Scientist: What surface does the binder cover on this target, an outer membrane protein?

Colleague: A mostly helical face, with hydrophobic patches among charged and polar side chains. The structures and binding outcomes we discuss are all computed, not measured.

Scientist: The target sequence is MKKTVLGAMIAGGLMVSASTAMAGGVCFANVQDIFETSPLGKAKVTADQQKLKPQMDKLKKTITTLQQKVNSYTEEKDDVASDDAKGDKSQAEAADKTEDQDKQQAQADLEKAMQQYQNLMNEVQKMASDDADAFKDALTKASGDVAKDKGCDAVLPAEMSLYNVDGIDVTKQIVAKMQ

The starting minibinder is MSDDEDIFYFRIAIFILAQILRELFLDDDDDIEKVKELLEDTLNKMPLSEEAKKEFREFIDNFVEEEKEKAKKKKKQ

Predicted structure:
Amino acid sequence: MKKTVLGAMIAGGLMVSASTAMAGGVCFANVQDIFETSPLGKAKVTADQQKLKPQMDKLKKTITTLQQKVNSYTEEKDDVASDDAKGDKSQAEAADKTEDQDKQQAQADLEKAMQQYQNLMNEVQKMASDDADAFKDALTKASGDVAKDKGCDAVLPAEMSLYNVDGIDVTKQIVAKMQ
Amino acid sequence: MSDDEDIFYFRIAIFILAQILRELFLDDDDDIEKVKELLEDTLNKMPLSEEAKKEFREFIDNFVEEEKEKAKKKKKQ
């Protein structure tokens, strides 16, 4: 009992306080790797994809179909107008009125789908911003905890360093704190 | 001072946007050029100096090149 308590206090005190506090300085972390490997980052991208992918796939298919439909009317009308511009307007006029109504409807549908696409892209950008806010907050907290444990004065992105010795790269420790 | 914090924040935001767009566009379509266009459009809207934006254009170019290399490797399989 007494020797076990004394041994644990001596080992813990010596390893924690002496080596790291004397050096101080900066530590480095690969922020991209933290996002990709952390449960928080994985869950954010998975949730975003699950919300957006079905809408995106449906909308891309709708836009493709409507673009093809509009193009088919434009190509067919150009061929008819080339031949019929001189001739029988009463038959061409009846066919043109029906095709013009169908083309107008397809163009209106395409415009609506393109607006929905833009709204979806705005939502993607918003979700990226919200994820960045949540990640920055979690990253800042985890980095502070690791800096305290490792004796770093600051944690900087790895992009600011050409080389890190093993003791100052804290990427894995930060990931562990972010669960 | 706030420019440095903004640059770090926007670096994170651009990186996360790239990850989301990868999952939305590069599954079966392999529409790398659309992903590049969307990333550049987002960057151009950010309140950053042109010098700061140069760094992010380099990130976008590198990300697109990596995805192109992944696409080539996927075709060989």

Call the best design so far the incumbent. Is the F8L variant, in the binder's first helix, a tighter or a looser binder than the start?

Colleague: Neither; predicted affinity is about the same, so the start stays. Phenylalanine rests against the target's V31 and P157, whereas leucine only grazes P157. Contacts gained and lost elsewhere may cancel.

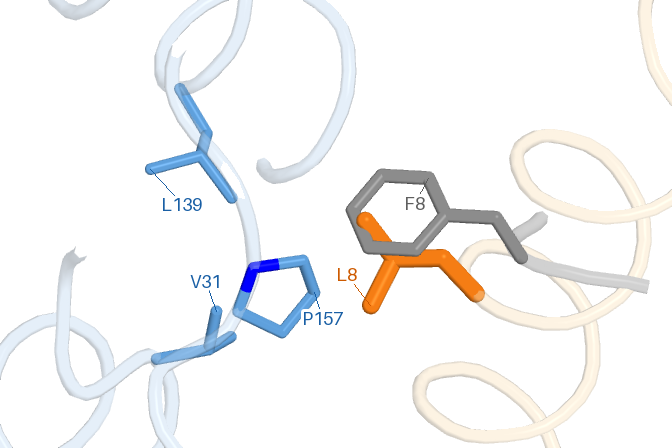
F8L near target V31, L139 and P157, with the old side chain gray, the new one orange and target residues blue. In every panel, a dashed line is a polar contact in that particular model; the text goes by what most predictions agree on, which may be fewer bonds.

Scientist: Would I12F, in the same helix, outcompete the incumbent?

Colleague: No, it is predicted to lose badly. Phenylalanine keeps isoleucine's contacts with target V31, A132 and F135 and adds F35, but the pose shifts and the binder's D29 loses its salt bridge to target K60. The ring is probably too bulky here.

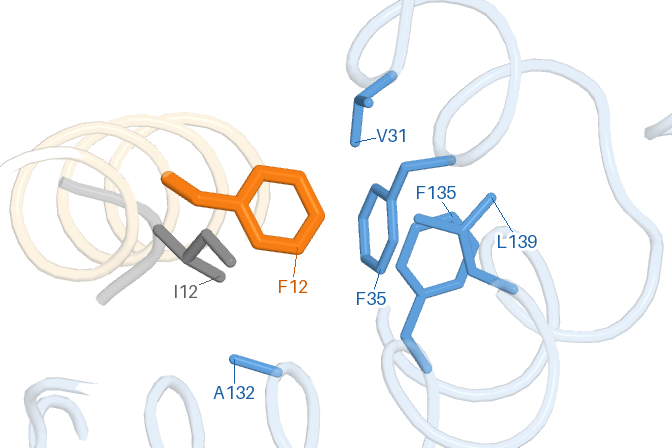
I12F with target V31, F35, A132 and F135.

Scientist: Would L24E, near that helix's end, help or hurt?

Colleague: Hurt, severely, in the prediction. Leucine nestles against target L52, K53 and V124. Glutamate touches Q49 and forms a salt bridge with K53, which apparently cannot repay the lost hydrophobic contact.

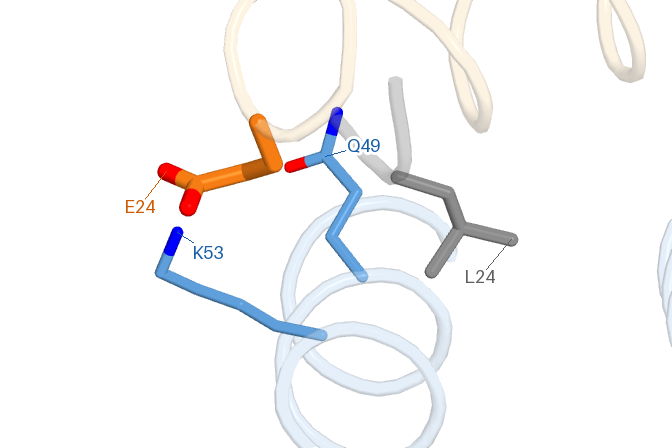
L24E with target Q49 and K53, the old binder overlaid on the new pose.

Scientist: Is a variant combining I16Y with K34F and T42N, both in the second helix, tighter or looser?

Colleague: Predicted to be much looser. Tyrosine gives up target A128 and reaches G41, V45, F135 and the L40 backbone. F34 settles against target Y117, and N42 keeps threonine's hydrogen bond to Q125. Crowding at 16 is possible, but no substitution is isolated.

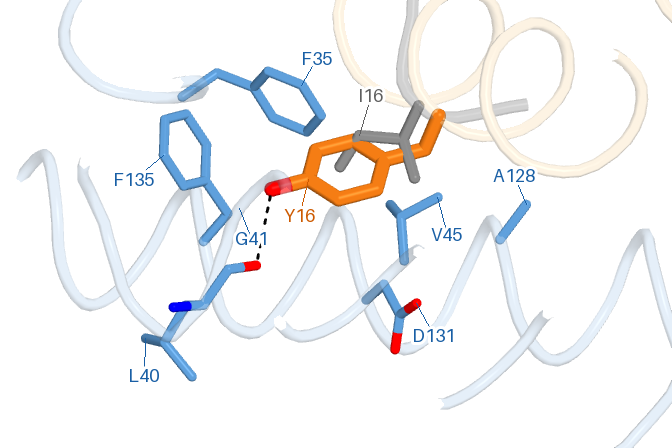
I16Y with target F35, L40, G41, V45, A128 and F135.

Scientist: Would Y9H, I16A and Q19R together, all in the first helix, outcompete the incumbent?

Colleague: Yes, the prediction says so, and this becomes the incumbent. Histidine keeps hydrogen bonds to target S129 and D133, and alanine still touches F35 and A128. Arginine lies along F35, E36 and V45, which glutamine only brushed. The credit belongs to the set.

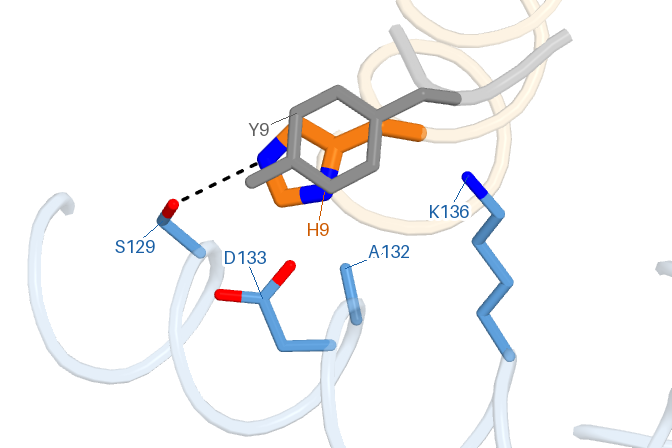
Y9H with target S129, A132, D133 and K136.

Scientist: Would F25T help or hurt this design?

Colleague: It is predicted to hurt. The ring at the first helix's end spans target M56, K60, Y117 and M121. Threonine keeps M56 and makes a backbone hydrogen bond with K60, but seems too small to cover the patch.

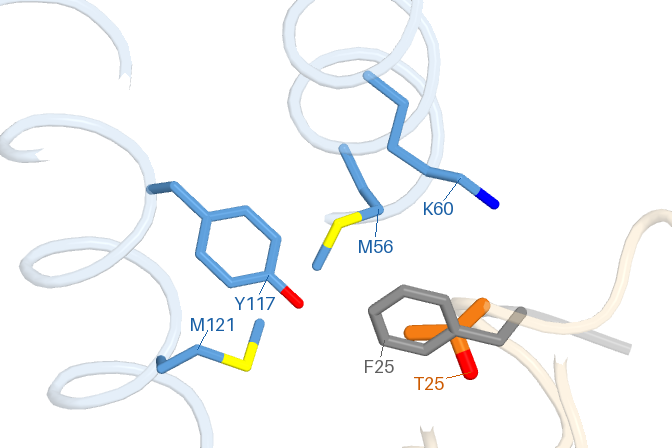
F25T with target M56, K60, Y117 and M121.

Scientist: And F8L on this background, tighter or looser?

Colleague: Tighter, as modelled, so it is carried forward. Leucine keeps target V31 and K136 while releasing L139 and P157. The binder's I12 gains target F35, and its R19 forms a salt bridge with E36. The smaller residue may let the helix settle; its value evidently depends on the surrounding sequence.

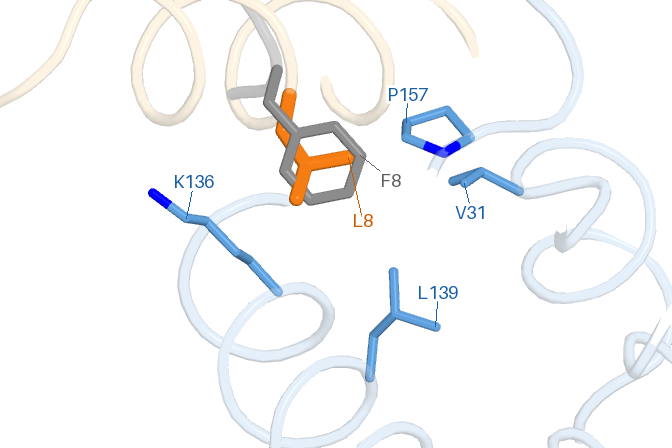
F8L with target V31, K136, L139 and P157.

Scientist: Would A16R, R19K and I20R together outcompete the incumbent?

Colleague: No, they are expected to lose heavily, and the variant cannot be placed reliably on the target. A16 and I20 previously met target F35, V124 and A128. Long, charged arginines plausibly suit that nonpolar surface poorly, though the cause remains uncertain.

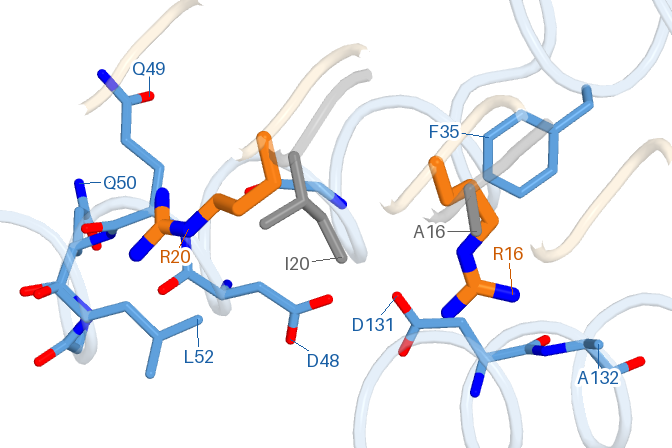
A16R and I20R overlaid on the earlier design's pose, near target F35, V45, D48, L52 and D131.

Scientist: Would H9W help or hurt, together with D28Y and D29E in the loop after the first helix?

Colleague: Hurt, by prediction. Tryptophan keeps the hydrogen bond to target D133 but loses the one to S129. The loop loses its salt bridges, D28's with target K53 and D29's with K60. Either region could be responsible.

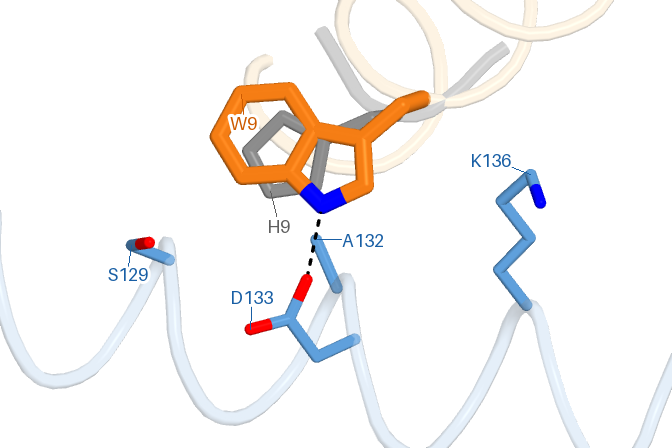
H9W with target S129, A132, D133 and K136.

Scientist: Is the E5Q, L24N and F59Y variant tighter or looser?

Colleague: Far looser, as computed. Q5, early in the first helix, adds hydrogen bonding with target K136. But N24 leaves L52, K53 and M56 for Q49, and Y59, in the third helix, hardly reaches Q32, which phenylalanine touched. Position 24 is a suspect, given L24E.

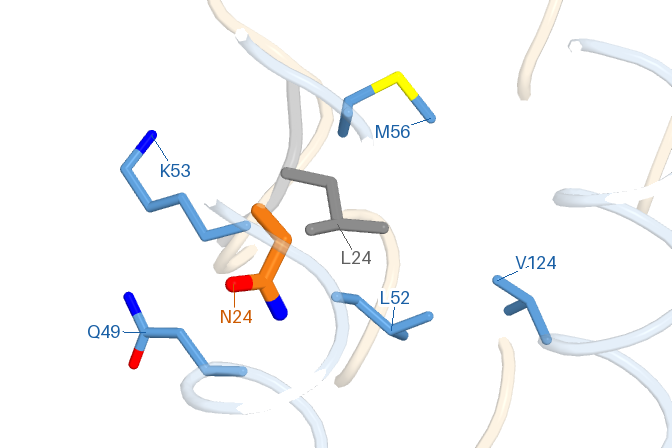
L24N with target Q49, L52, K53, M56 and V124.

Scientist: Would F59L alone outcompete the incumbent?

Colleague: No, it is predicted to lose. Phenylalanine leans against target Q32, while leucine makes no lasting contact. The ring's reach seems useful, even outside the main binding helix.

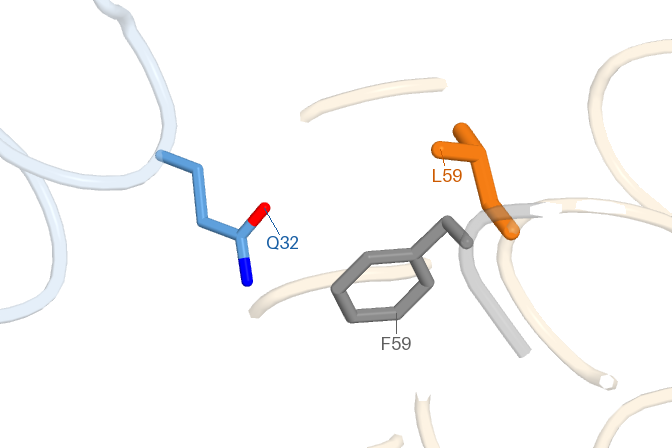
F59L with target Q32.

Scientist: Would K53R, in the binder's third helix, help or hurt?

Colleague: Neither, really, in the prediction, so lysine stays. Neither side chain engages the target consistently, and the charge is conserved.

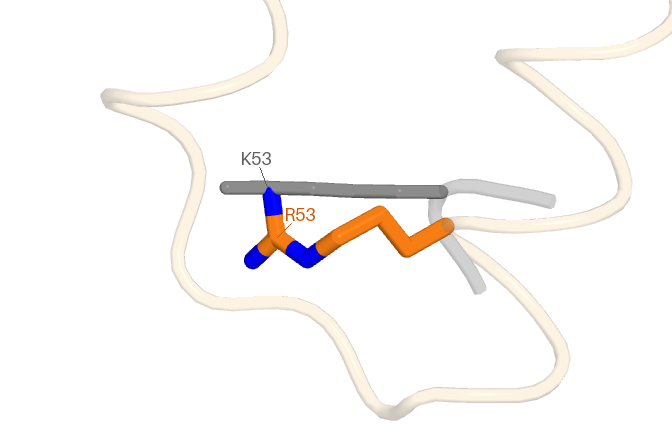
K53R, with no target residue close enough to draw.

Scientist: Is the variant with L8Y, F15Q and L24F, all in the first helix, tighter or looser?

Colleague: Predicted to be far looser. Tyrosine moves from target V31 and K136 to P157 and E159. Glutamine hydrogen-bonds to Q32 but gives up phenylalanine's contacts with V31 and F35. F24 retains leucine's partners, so I suspect the hydrophobic losses at 8 and 15.

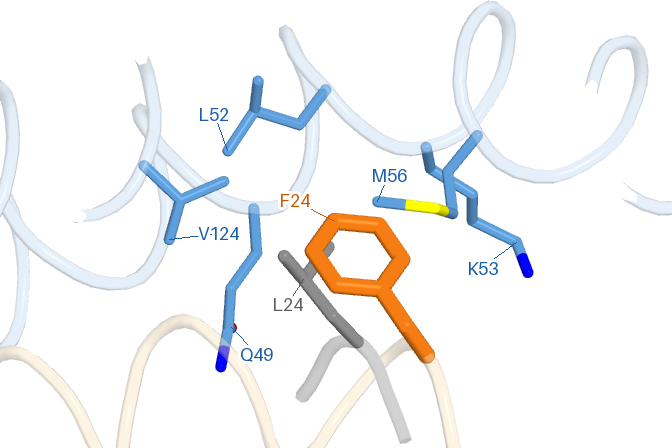
L24F with target Q49, L52, K53, M56 and V124.

Scientist: Would E5D, F15Y and L24F outcompete the incumbent?

Colleague: No, the model has them losing. D5 lacks the backbone hydrogen bond with target K136. Y15 hydrogen-bonds to E159 but leaves F35, and the binder's R19 loses its salt bridge. F24 again keeps leucine's partners, adding Q49, so its own effect is unresolved.

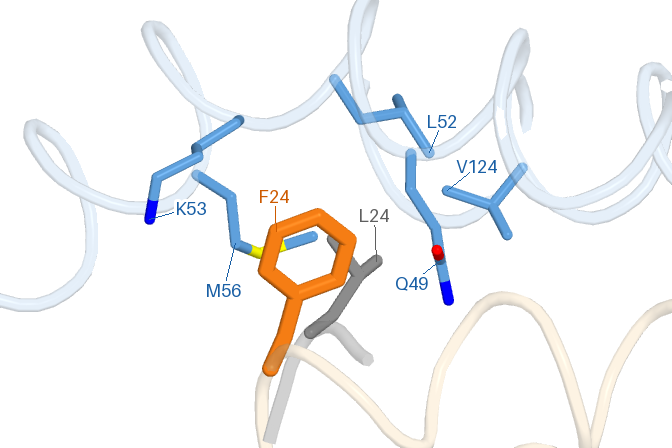
L24F in this variant, with target Q49, L52, K53, M56 and V124.

Scientist: Would A13M, A16S and R19K, along the first helix, help or hurt?

Colleague: Neither, as predicted, and the incumbent stays. Methionine reaches target Q125, A128 and S129, where alanine made little contact. Serine keeps alanine's contacts and hydrogen-bonds to D131, while lysine loses the E36 salt bridge. These may offset one another.

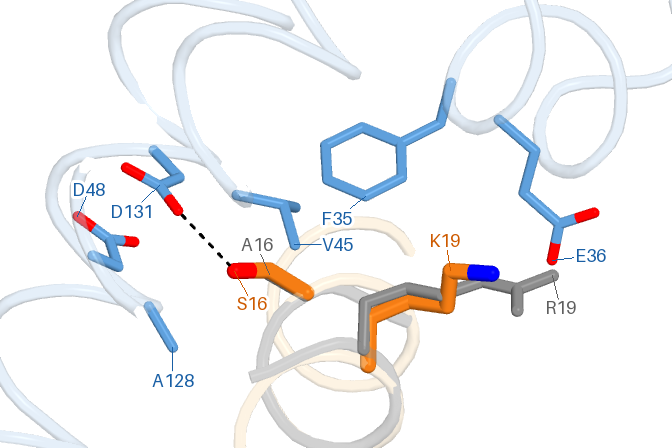
A16S and R19K with target F35, E36, V45, A128 and D131.

Scientist: Is L38I, in the second helix, tighter or looser?

Colleague: Neither; computed affinity roughly matches, and leucine stays. Both side chains touch target M121, which seems to accept either shape.

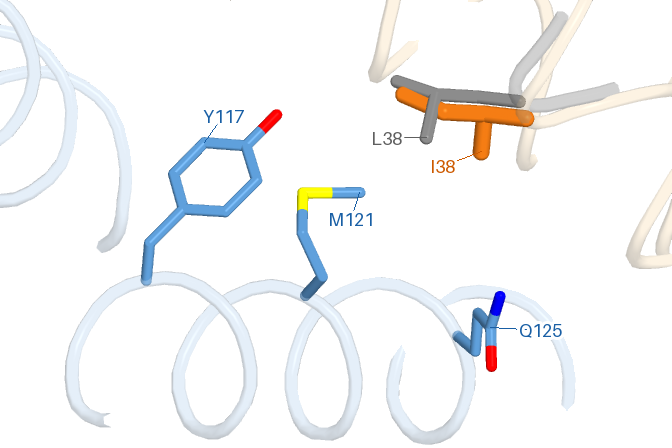
L38I with target Y117, M121 and Q125.

Scientist: Would L8S, L24M and T42Q outcompete the incumbent?

Colleague: No, they are predicted to lose by a wide margin. Serine lets go of target V31 and K136, and Q42 touches Q125 without threonine's hydrogen bond. Methionine still covers L52 and M56, so the other substitutions look likelier culprits, though none is isolated.

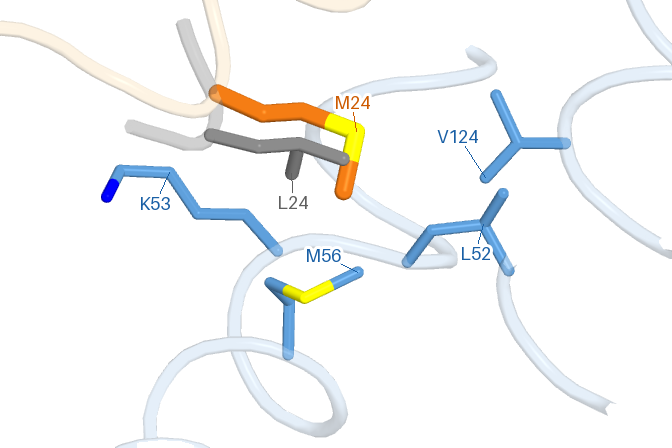
L24M with target L52, K53, M56 and V124.

Scientist: Would L24N by itself help or hurt?

Colleague: Hurt, according to the prediction. Asparagine again trades target L52, K53 and M56 for Q49, and the binder's R19 loses its E36 salt bridge. As with glutamate, a polar side chain appears unsuited to this hydrophobic patch.

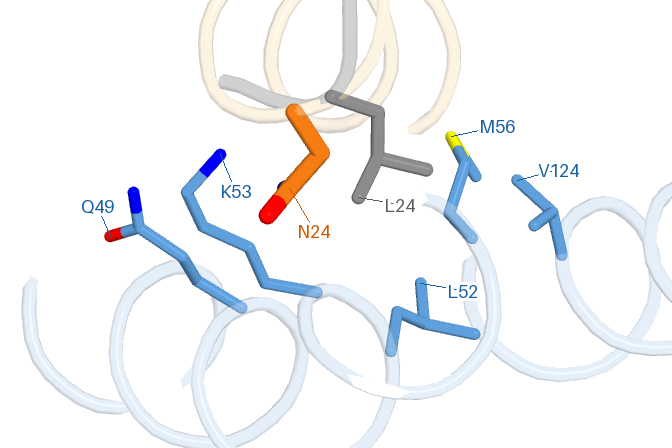
L24N alone, with target Q49, L52, K53, M56 and V124.

Scientist: Which design is best overall?

Colleague: The one carrying F8L, Y9H, I16A and Q19R. It is predicted to bind better than the start, with a confidently modelled interface.

Its sequence is MSDDEDILHFRIAIFALARILRELFLDDDDDIEKVKELLEDTLNKMPLSEEAKKEFREFIDNFVEEEKEKAKKKKKQ

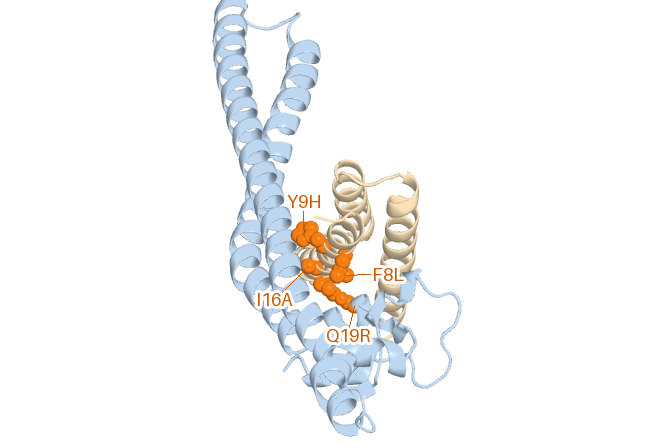
The final complex, with the target pale blue, the binder pale orange and side chains that differ from the start as orange spheres.

Scientist: So what does this target want from a binder?

Colleague: The predictions favor a first helix with a well-fitted hydrophobic face. L8, I12 and F15 cover the target's V31 region, with I12 and F15 reaching F35, while A16 and I20 meet A128. Leucine at 24 covers target L52 and M56, and phenylalanine at 25 spans M56, Y117 and M121. From the other helices, leucine or isoleucine at 38 suits target M121, and phenylalanine at 59 reaches Q32.

Around that core, the favored design pairs H9 with target S129 and D133, R19 with E36, D28 with K53, D29 with K60, and T42 with Q125, though none of these is varied alone.

The predictions argue against phenylalanine at 12, glutamate or asparagine at 24, and shrinking the rings at 25 or 59. Less certainly, they favor keeping 16 small and 8, 15 and 20 hydrophobic. Extra contacts alone do not promise a better predicted fit.